Target, a bacterial cyclophilin-like domain-containing protein: MAKSLKLIINDEHFTALLNDNRTVEDLLKMLPMELTLRRYAQHEYYSSLPKKPSIKSVPMTSDAYAGGLYYYDGWSAFTVLFDDAQIAPYEVVHLGDVNEEIISTLAASGDTVKVILEALDI

Starting design, a 69-residue helical minibinder: SEERARAWAIAEGQHEQLRDLFFKNPENAQNPKLLKLLKFHQRVGGDHDATLEEFEELIAAHEAVMAEL

Co-folded model of the target and the binder:
Amino acid sequence: MAKSLKLIINDEHFTALLNDNRTVEDLLKMLPMELTLRRYAQHEYYSSLPKKPSIKSVPMTSDAYAGGLYYYDGWSAFTVLFDDAQIAPYEVVHLGDVNEEIISTLAASGDTVKVILEALDI
Amino acid sequence: SEERARAWAIAEGQHEQLRDLFFKNPENAQNPKLLKLLKFHQRVGGDHDATLEEFEELIAAHEAVMAEL
């Protein structure tokens, strides 16, 4: 079954197609939720999740790409990238990919961004 | 508790400092003391059940490593 996530920033709605892994399954159980994401460098916004999803047996990567959603198990961080980044020695779970339009929205945003996350059945 | 919340905030700020060290100087990814410290942050900061004492240990370890740089 394909899993999808809606991200709402201000009045703009974005859809992400999610991967099929345990971290995604656990994340979806926390929704709906609102996060205040903090900008880090010129490539990402992130915030700690209220609970720690499992990363057991889930592949990890140090290469993150614009439009990607990632989870960093340190500090339980949910992350949205708006530019490509090589983040070694950090490793993250790839959660999914968001509509490309989110990239310009985040690039033009300030120090923080409020996002509402909602699960989609499809 | 208020003490745990303050320790959480201090440790989170320390983790951002550590991210900056790796981002600004890729050679730091080869430093075993920084990598060990990163794993300590990952264990404690990623655990919502971590105690005040665990955060205090992490804060002290971070400070000790930074003092050696």
């Amino acid at each position: 079954m394909a899993k999808s996530l809606k991200l709402i920033i201000n009045d703009e709605h974005f859809t992400a197609l999610l991967n099929d892994n345990r971290t995604v399954e656990d994340l979806l159980k926390m929704l709906p939720m609102e996060l205040t994401l903090r900008r880090y460098a010129q490539h990402e916004y992130y915030s700690s999740l209220p609970k720690k999803p499992s990363i057991k047996s889930v592949p990890m990567t140090s290469d993150a790409y614009a439009g990607g959603l990632y989870y960093y198990d340190g500090w339980s961080a949910f992350t949205v990238l708006f530019d490509d980044a090589q983040i070694a020695p950090y490793e993250v779970v790839h959660l999914g990919d968001v509509n490309e339009e989110i990239i310009s929205t985040l690039a033009a945003s300030g120090d923080t961004v409020k996002v509402i996350l909602e699960a989609l059945d499809i | 508790s208020e003490e745990r919340a303050r320790a959480w905030a201090i440790a989170e700020g320390q983790h951002e400092q550590l991210r900056d060290l790796f981002f600004k100087n890729p050679e730091n990814a080869q430093n075993p003391k920084l990598l060990k410290l990163l794993k300590f942050h990952q264990r404690v900061g990623g655990d919502h059940d971590a105690t005040l004492e665990e955060f205090e240990e992490l804060i002290a370890a971070h400070e000790a490593v930074m003092a050696e740089l």

The target site is rich in aromatic residues: Tyr40, Tyr46 and Tyr72 on strands, Trp75 and Tyr90 in loops. It also offers Pro89 and the charges of Arg38, Glu44, Lys51 and Lys52. The binder meets it with helix 1, helix 3 and the following loop.

None of these binders has been made or tested, so all structures and binding effects are predictions. Each design adds substitutions to the baseline, the best binder so far, and is compared with it.

Is Leu18Pro positive, negative or null for affinity?

Prediction: Strongly negative, most likely. Binder Leu18, in helix 1, only grazes target Tyr90, yet the proline variant cannot be placed reliably on the target. Proline lacks a backbone NH and probably disrupts the helix.

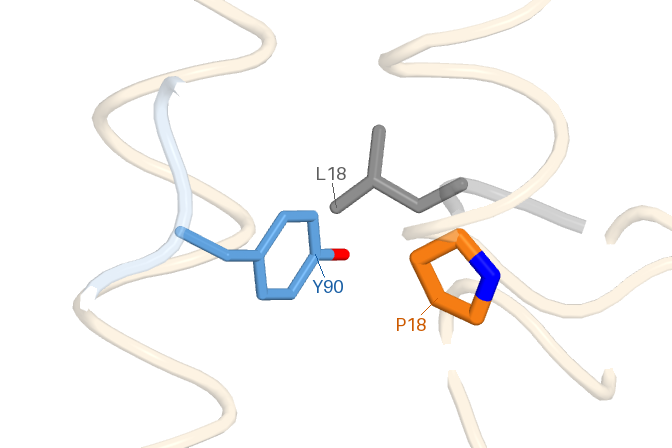
Leu18Pro overlaid on the baseline pose, with the old side chain gray, the new one orange and target Tyr90 blue. These views use one predicted model apiece and draw its polar contacts as dashes; only those that persist from model to model count as bonds in the text.

Would Leu18Trp/Ala29Ser/Phe55Leu bind less well than the baseline?

Prediction: Yes, less well. Binder Trp18 gains a hydrogen bond to target Tyr90 while binder His15 loses its own. In helix 2, Ser29 keeps alanine's contact with target Pro89; in helix 4, Leu55 gives up a faint touch on target Trp75. No single substitution can be blamed.

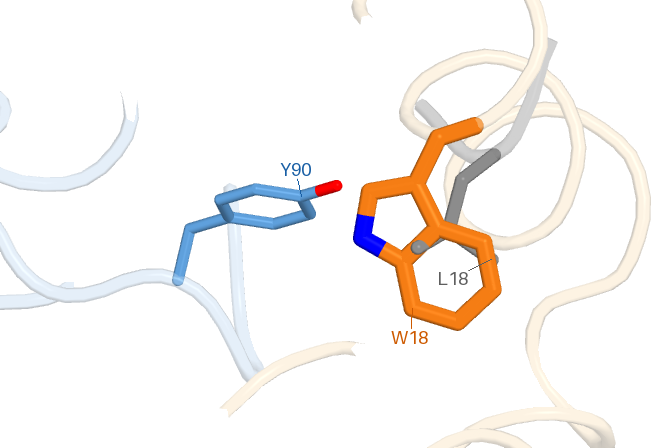
Leu18Trp beside target Tyr90.

Could Leu18Arg give the binder a tighter hold?

Prediction: No, a much looser hold. The light contact with target Tyr90 gives way to a model with no dependable binding position. Arginine generally suits helices, so the trouble may be a charge where the binder needs hydrophobic packing.

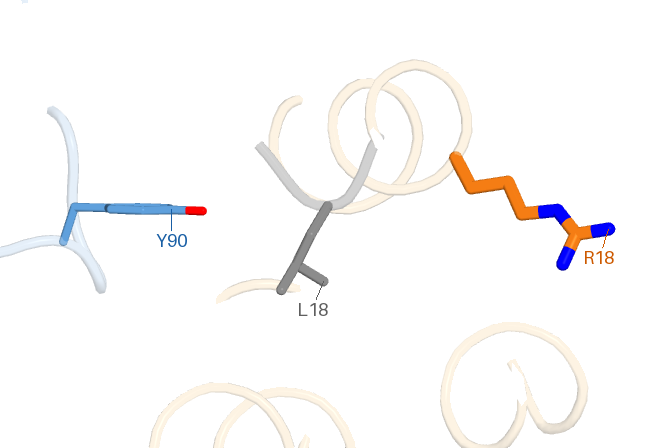
Leu18Arg overlaid on the baseline pose, near target Tyr90.

Does His15Phe make this a better binder?

Prediction: Yes, a far better one. In helix 1, histidine lies against target Trp75 and Tyr90 and hydrogen-bonds to the latter. Phenylalanine instead nestles among target Tyr46, Tyr72 and Trp75, suggesting that this aromatic cluster prefers a nonpolar ring. Binder His41 and Gln42 also gain hydrogen bonds, to target Trp75 and Lys52 respectively. Phe15 enters the baseline.

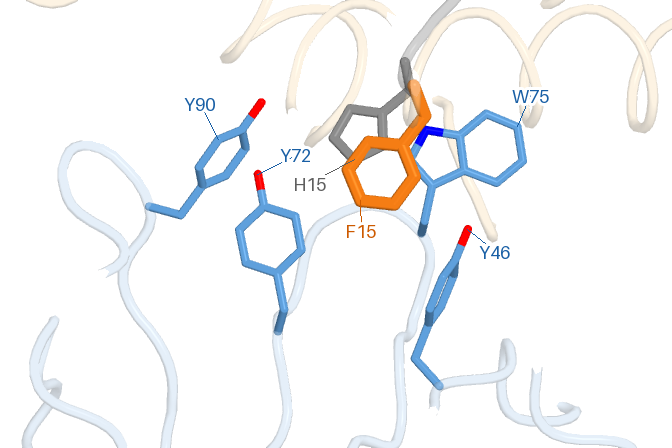
His15Phe among target Tyr46, Tyr72, Trp75 and Tyr90.

How does Trp8Arg/Gln42Glu/Phe55Tyr rate for affinity: positive, negative or null?

Prediction: Negative, most likely. Arg8 in helix 1 stays against target Trp75 and adds a hydrogen bond to target Ser48. Glu42 in helix 3 trades a backbone hydrogen bond with target Lys52 for a bond to target Tyr72, and binder Tyr55 makes no lasting contact. Binder Phe15 loses target Tyr46, which may contribute.

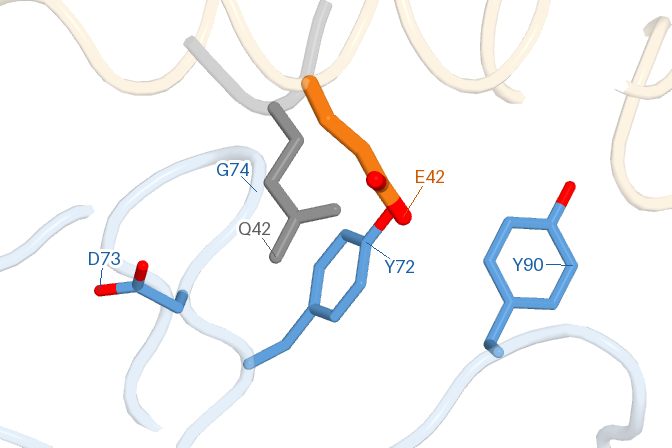
Gln42Glu near target Tyr72, Asp73, Gly74 and Tyr90.

Would the Phe23Met variant bind less well than the baseline?

Prediction: No, it would bind better. In the baseline, this helix 1 phenylalanine merely brushes target Tyr40 and His43. Methionine settles against target Ala41, perhaps because a flexible chain fits there more easily than a ring. Met23 is carried forward.

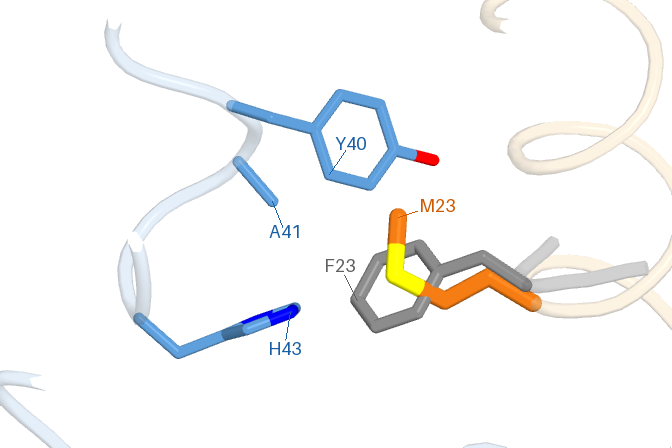
Phe23Met near target Tyr40, Ala41 and His43.

Could His48Leu tighten the binder's hold?

Prediction: No, it loosens it greatly. The binder's loop histidine hydrogen-bonds to the backbone of target Leu49 and rests on target Pro50. Leucine cannot make that bond and shifts to target Lys51 and Lys52. Binder Phe15 also loses target Tyr46, so the cost may extend beyond the loop.

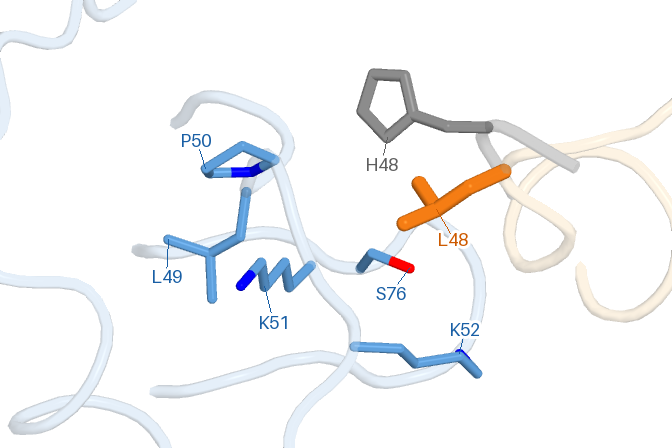
His48Leu beside target Leu49, Pro50, Lys51 and Lys52.

Does Glu12Gln/Leu38Ala/Asp47Pro improve the binder?

Prediction: No, it makes a worse one. Neutral Gln12 in helix 1 forfeits a salt bridge to target Arg38, and the short Ala38 in helix 3 loses leucine's packing against target Pro89 and Tyr90. In the binder's loop, Pro47 gains target Pro50 and Ser76, but neighbouring His48 loses its hydrogen bond. Any of these losses could matter.

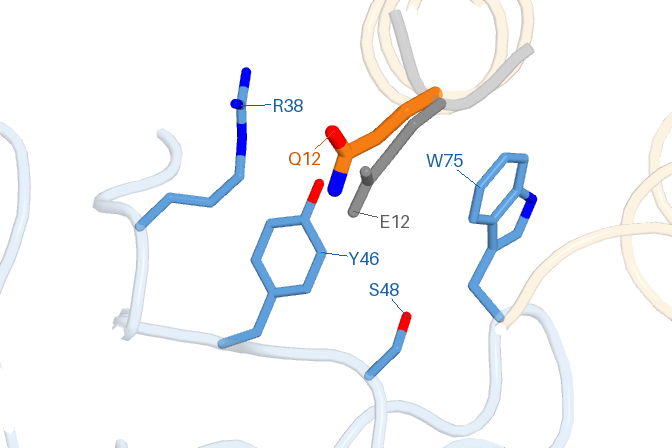
Glu12Gln near target Arg38, Tyr46, Ser48 and Trp75.

Is Arg19Asn/Leu38Phe/Gln42Gly positive, negative or null for affinity?

Prediction: Very negative, most likely. Asn19 in helix 1 hydrogen-bonds to target Tyr90 but lacks arginine's salt bridge to target Glu44. Binder Phe38 keeps leucine's partners, while binder Gly42 retains only glancing contacts. The missing charge pair and a more flexible helix 3 are both plausible causes.

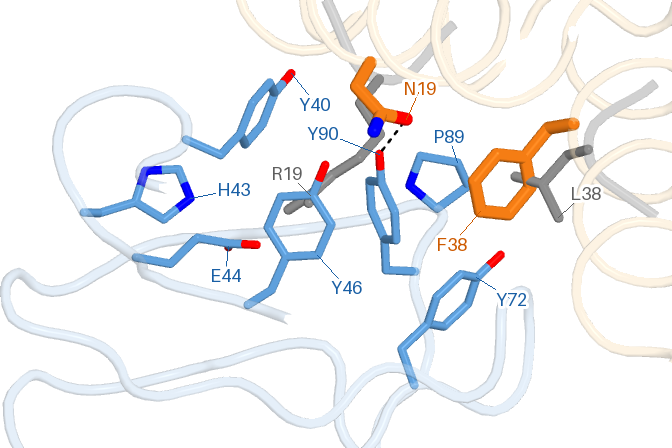
Arg19Asn and Leu38Phe with target Tyr40, Glu44, Pro89 and Tyr90.

Would Trp8Arg/Ala11Ile/His48Leu bind less well than the baseline?

Prediction: No, it would bind better. Arg8 and Ile11 in helix 1 both keep contact with target Trp75, and binder Leu48 again moves to target Lys51 and Lys52. Binder Glu12 and Gln42 gain hydrogen bonds to target Tyr46 and Tyr72 respectively, though binder Met23 leaves target Ala41.

Because His48Leu alone fares badly, its effect seems to depend on its company. The larger Ile11 may cover the target tryptophan better, but no design isolates it. All three substitutions join the baseline.

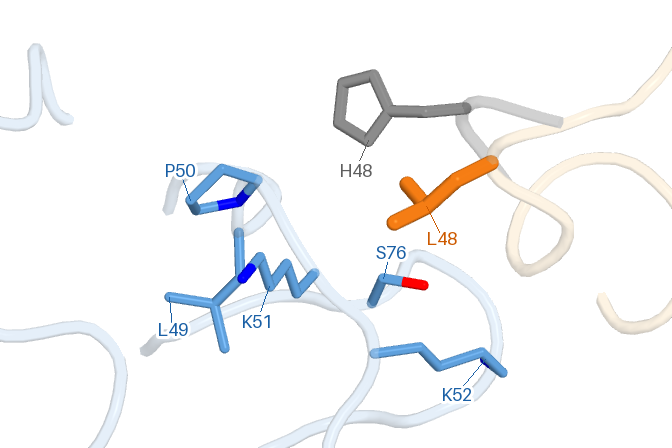
His48Leu near target Leu49, Pro50, Lys51 and Lys52.

Could Asp20Pro give a tighter hold on the target?

Prediction: No, a far looser one. Binder Asp20 holds target Tyr40 through packing and hydrogen bonds, whereas the variant finds no convincing placement. As at position 18, proline probably distorts helix 1.

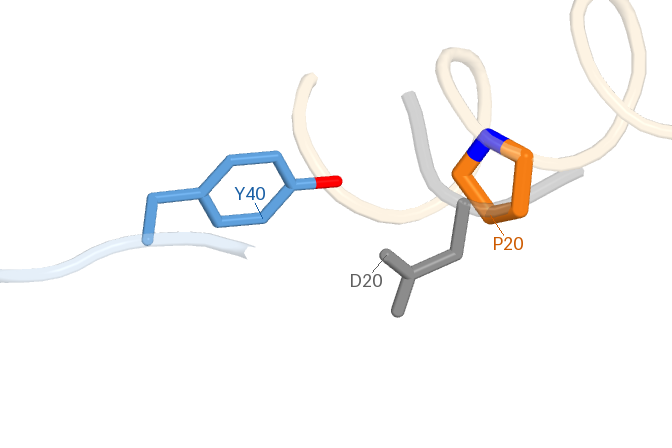
Asp20Pro beside target Tyr40.

Does Phe15His/Gln42Glu/Leu48His make a better binder?

Prediction: No, a worse one. Binder His15 and His48 recover their hydrogen bonds to target Tyr90 and Leu49, and binder Glu42 keeps the bond to target Tyr72. Position 15, however, loses target Tyr46 and Trp75. Given the earlier His15Phe result, that is a likely cost.

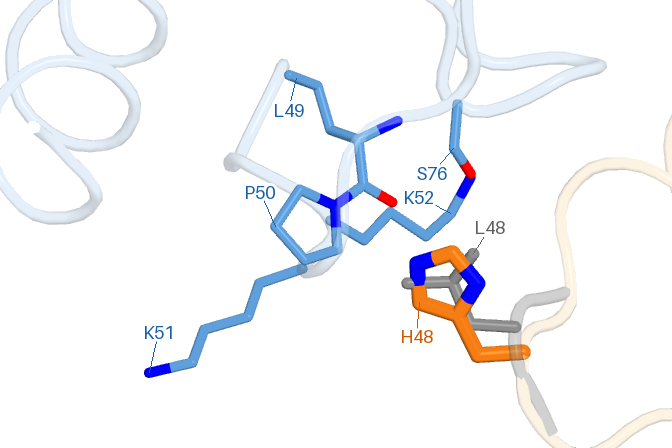
Leu48His beside target Leu49, Pro50, Lys51 and Lys52.

How does Leu18Tyr/Phe22Ile/Gly46Ser rate for affinity: positive, negative or null?

Prediction: Strongly negative, most likely. In helix 1, Tyr18 still only skims target Tyr90, and Ile22 keeps target Pro89 but loses that tyrosine. Ser46 in helix 3 drops glycine's backbone hydrogen bonds to target Lys52 and Ser76, perhaps for lack of room. Binder Leu38 loses its packing too, and the effects cannot be separated.

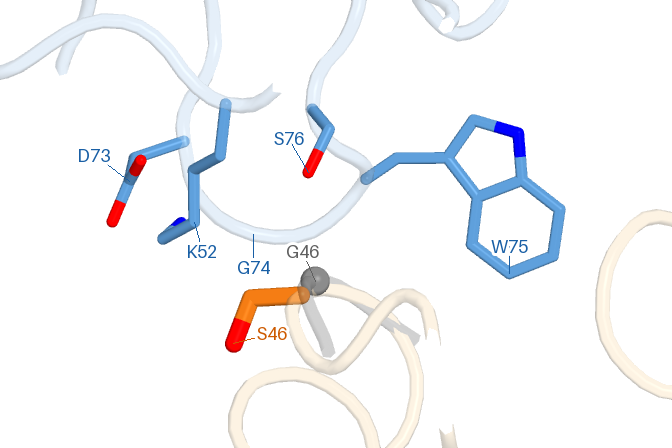
Gly46Ser near target Lys52, Gly74 and Ser76.

Would the Arg19Phe variant bind less well than the baseline?

Prediction: Yes, much less well. Phenylalanine keeps target Tyr40 and Tyr90 and adds target His43 and Ile87, but the salt bridge to target Glu44 disappears. Binder Glu12 also loses its bond to target Tyr46. Extra packing apparently cannot replace these polar interactions.

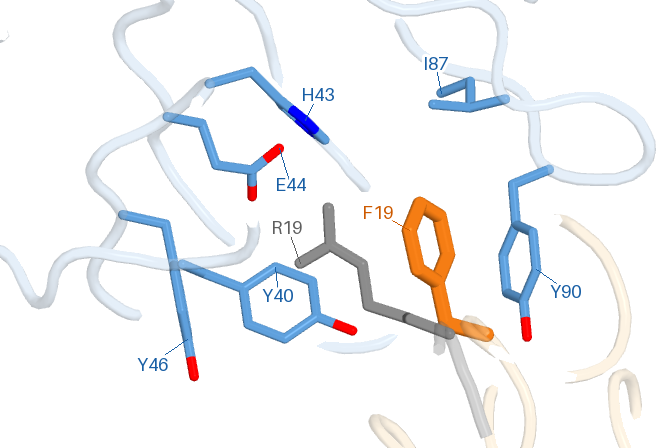
Arg19Phe among target Tyr40, His43, Glu44, Ile87 and Tyr90.

Could Leu48Glu strengthen the binder's hold?

Prediction: No, it weakens it sharply. Leucine lies along target Lys51 and Lys52, whereas glutamate, despite its complementary charge, hardly reaches the latter. Exposed charges often stay hydrated, so packing may be lost for little return. Binder Phe15 and Glu16 also lose packing against target Tyr46.

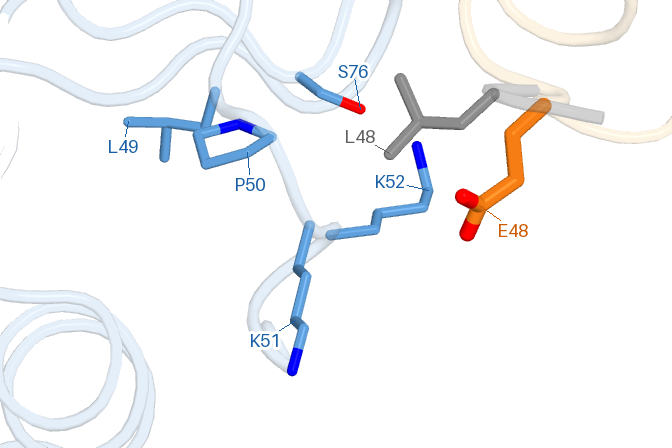
Leu48Glu near target Pro50, Lys51 and Lys52.

Does Ile11Leu make this a better binder?

Prediction: No, it is about the same. Both side chains rest on target Trp75, which seems to accept either branching pattern. The baseline keeps Ile11.

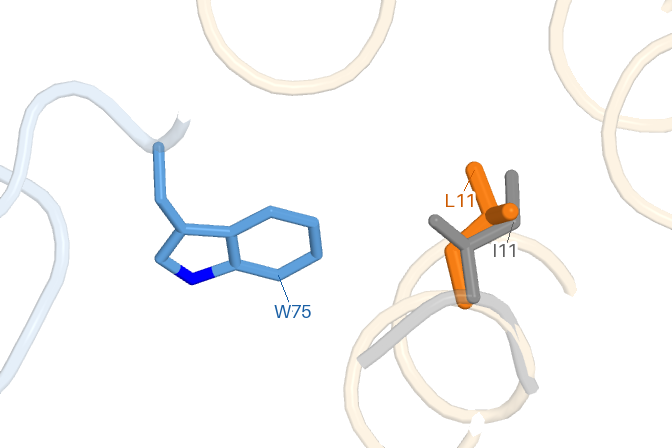
Ile11Leu against target Trp75.

The best design overall is Trp8Arg/Ala11Ile/His15Phe/Phe23Met/His48Leu, confidently modelled and predicted to bind far better than the start: SEERARARAIIEGQFEQLRDLFMKNPENAQNPKLLKLLKFHQRVGGDLDATLEEFEELIAAHEAVMAEL

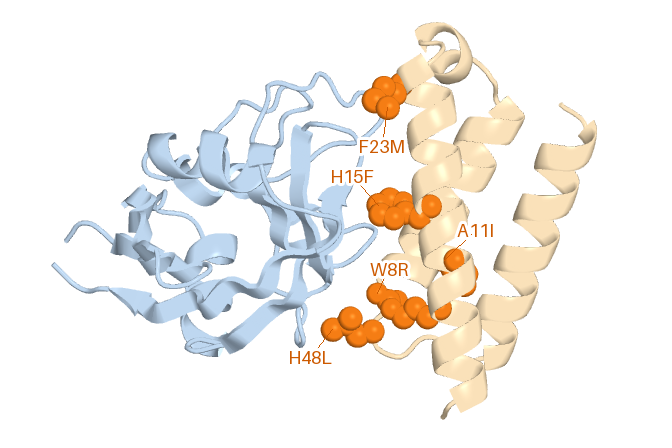
The final complex, with the target pale blue, the binder pale orange and the substituted side chains as orange spheres.

What does this target want from a binder?

The predictions favor hydrophobic cover for its rings. Binder Phe15, among target Tyr46, Tyr72 and Trp75, has the clearest support. Isoleucine or leucine at binder position 11 joins Arg8 on that tryptophan, while binder Phe22, Leu35 and Leu38 cover the patch formed by target Pro89 and Tyr90. Methionine is preferred to phenylalanine at binder position 23, although its contact does not persist.

They also favor polar anchors: binder Arg19 for target Glu44, binder Glu12 and Glu16 for target Arg38 and Tyr46, binder Asp20 for target Tyr40, and binder Gln42 and Gly46 for hydrogen bonds around target Tyr72 to Ser76. Several of these rest only on modelled contacts or combined substitutions. Binder position 48 takes histidine or, alongside Arg8 and Ile11, leucine.

In the binder, the predictions argue against proline in helix 1, arginine at position 18, glutamate at position 48, and giving up the charge at position 19 for more packing.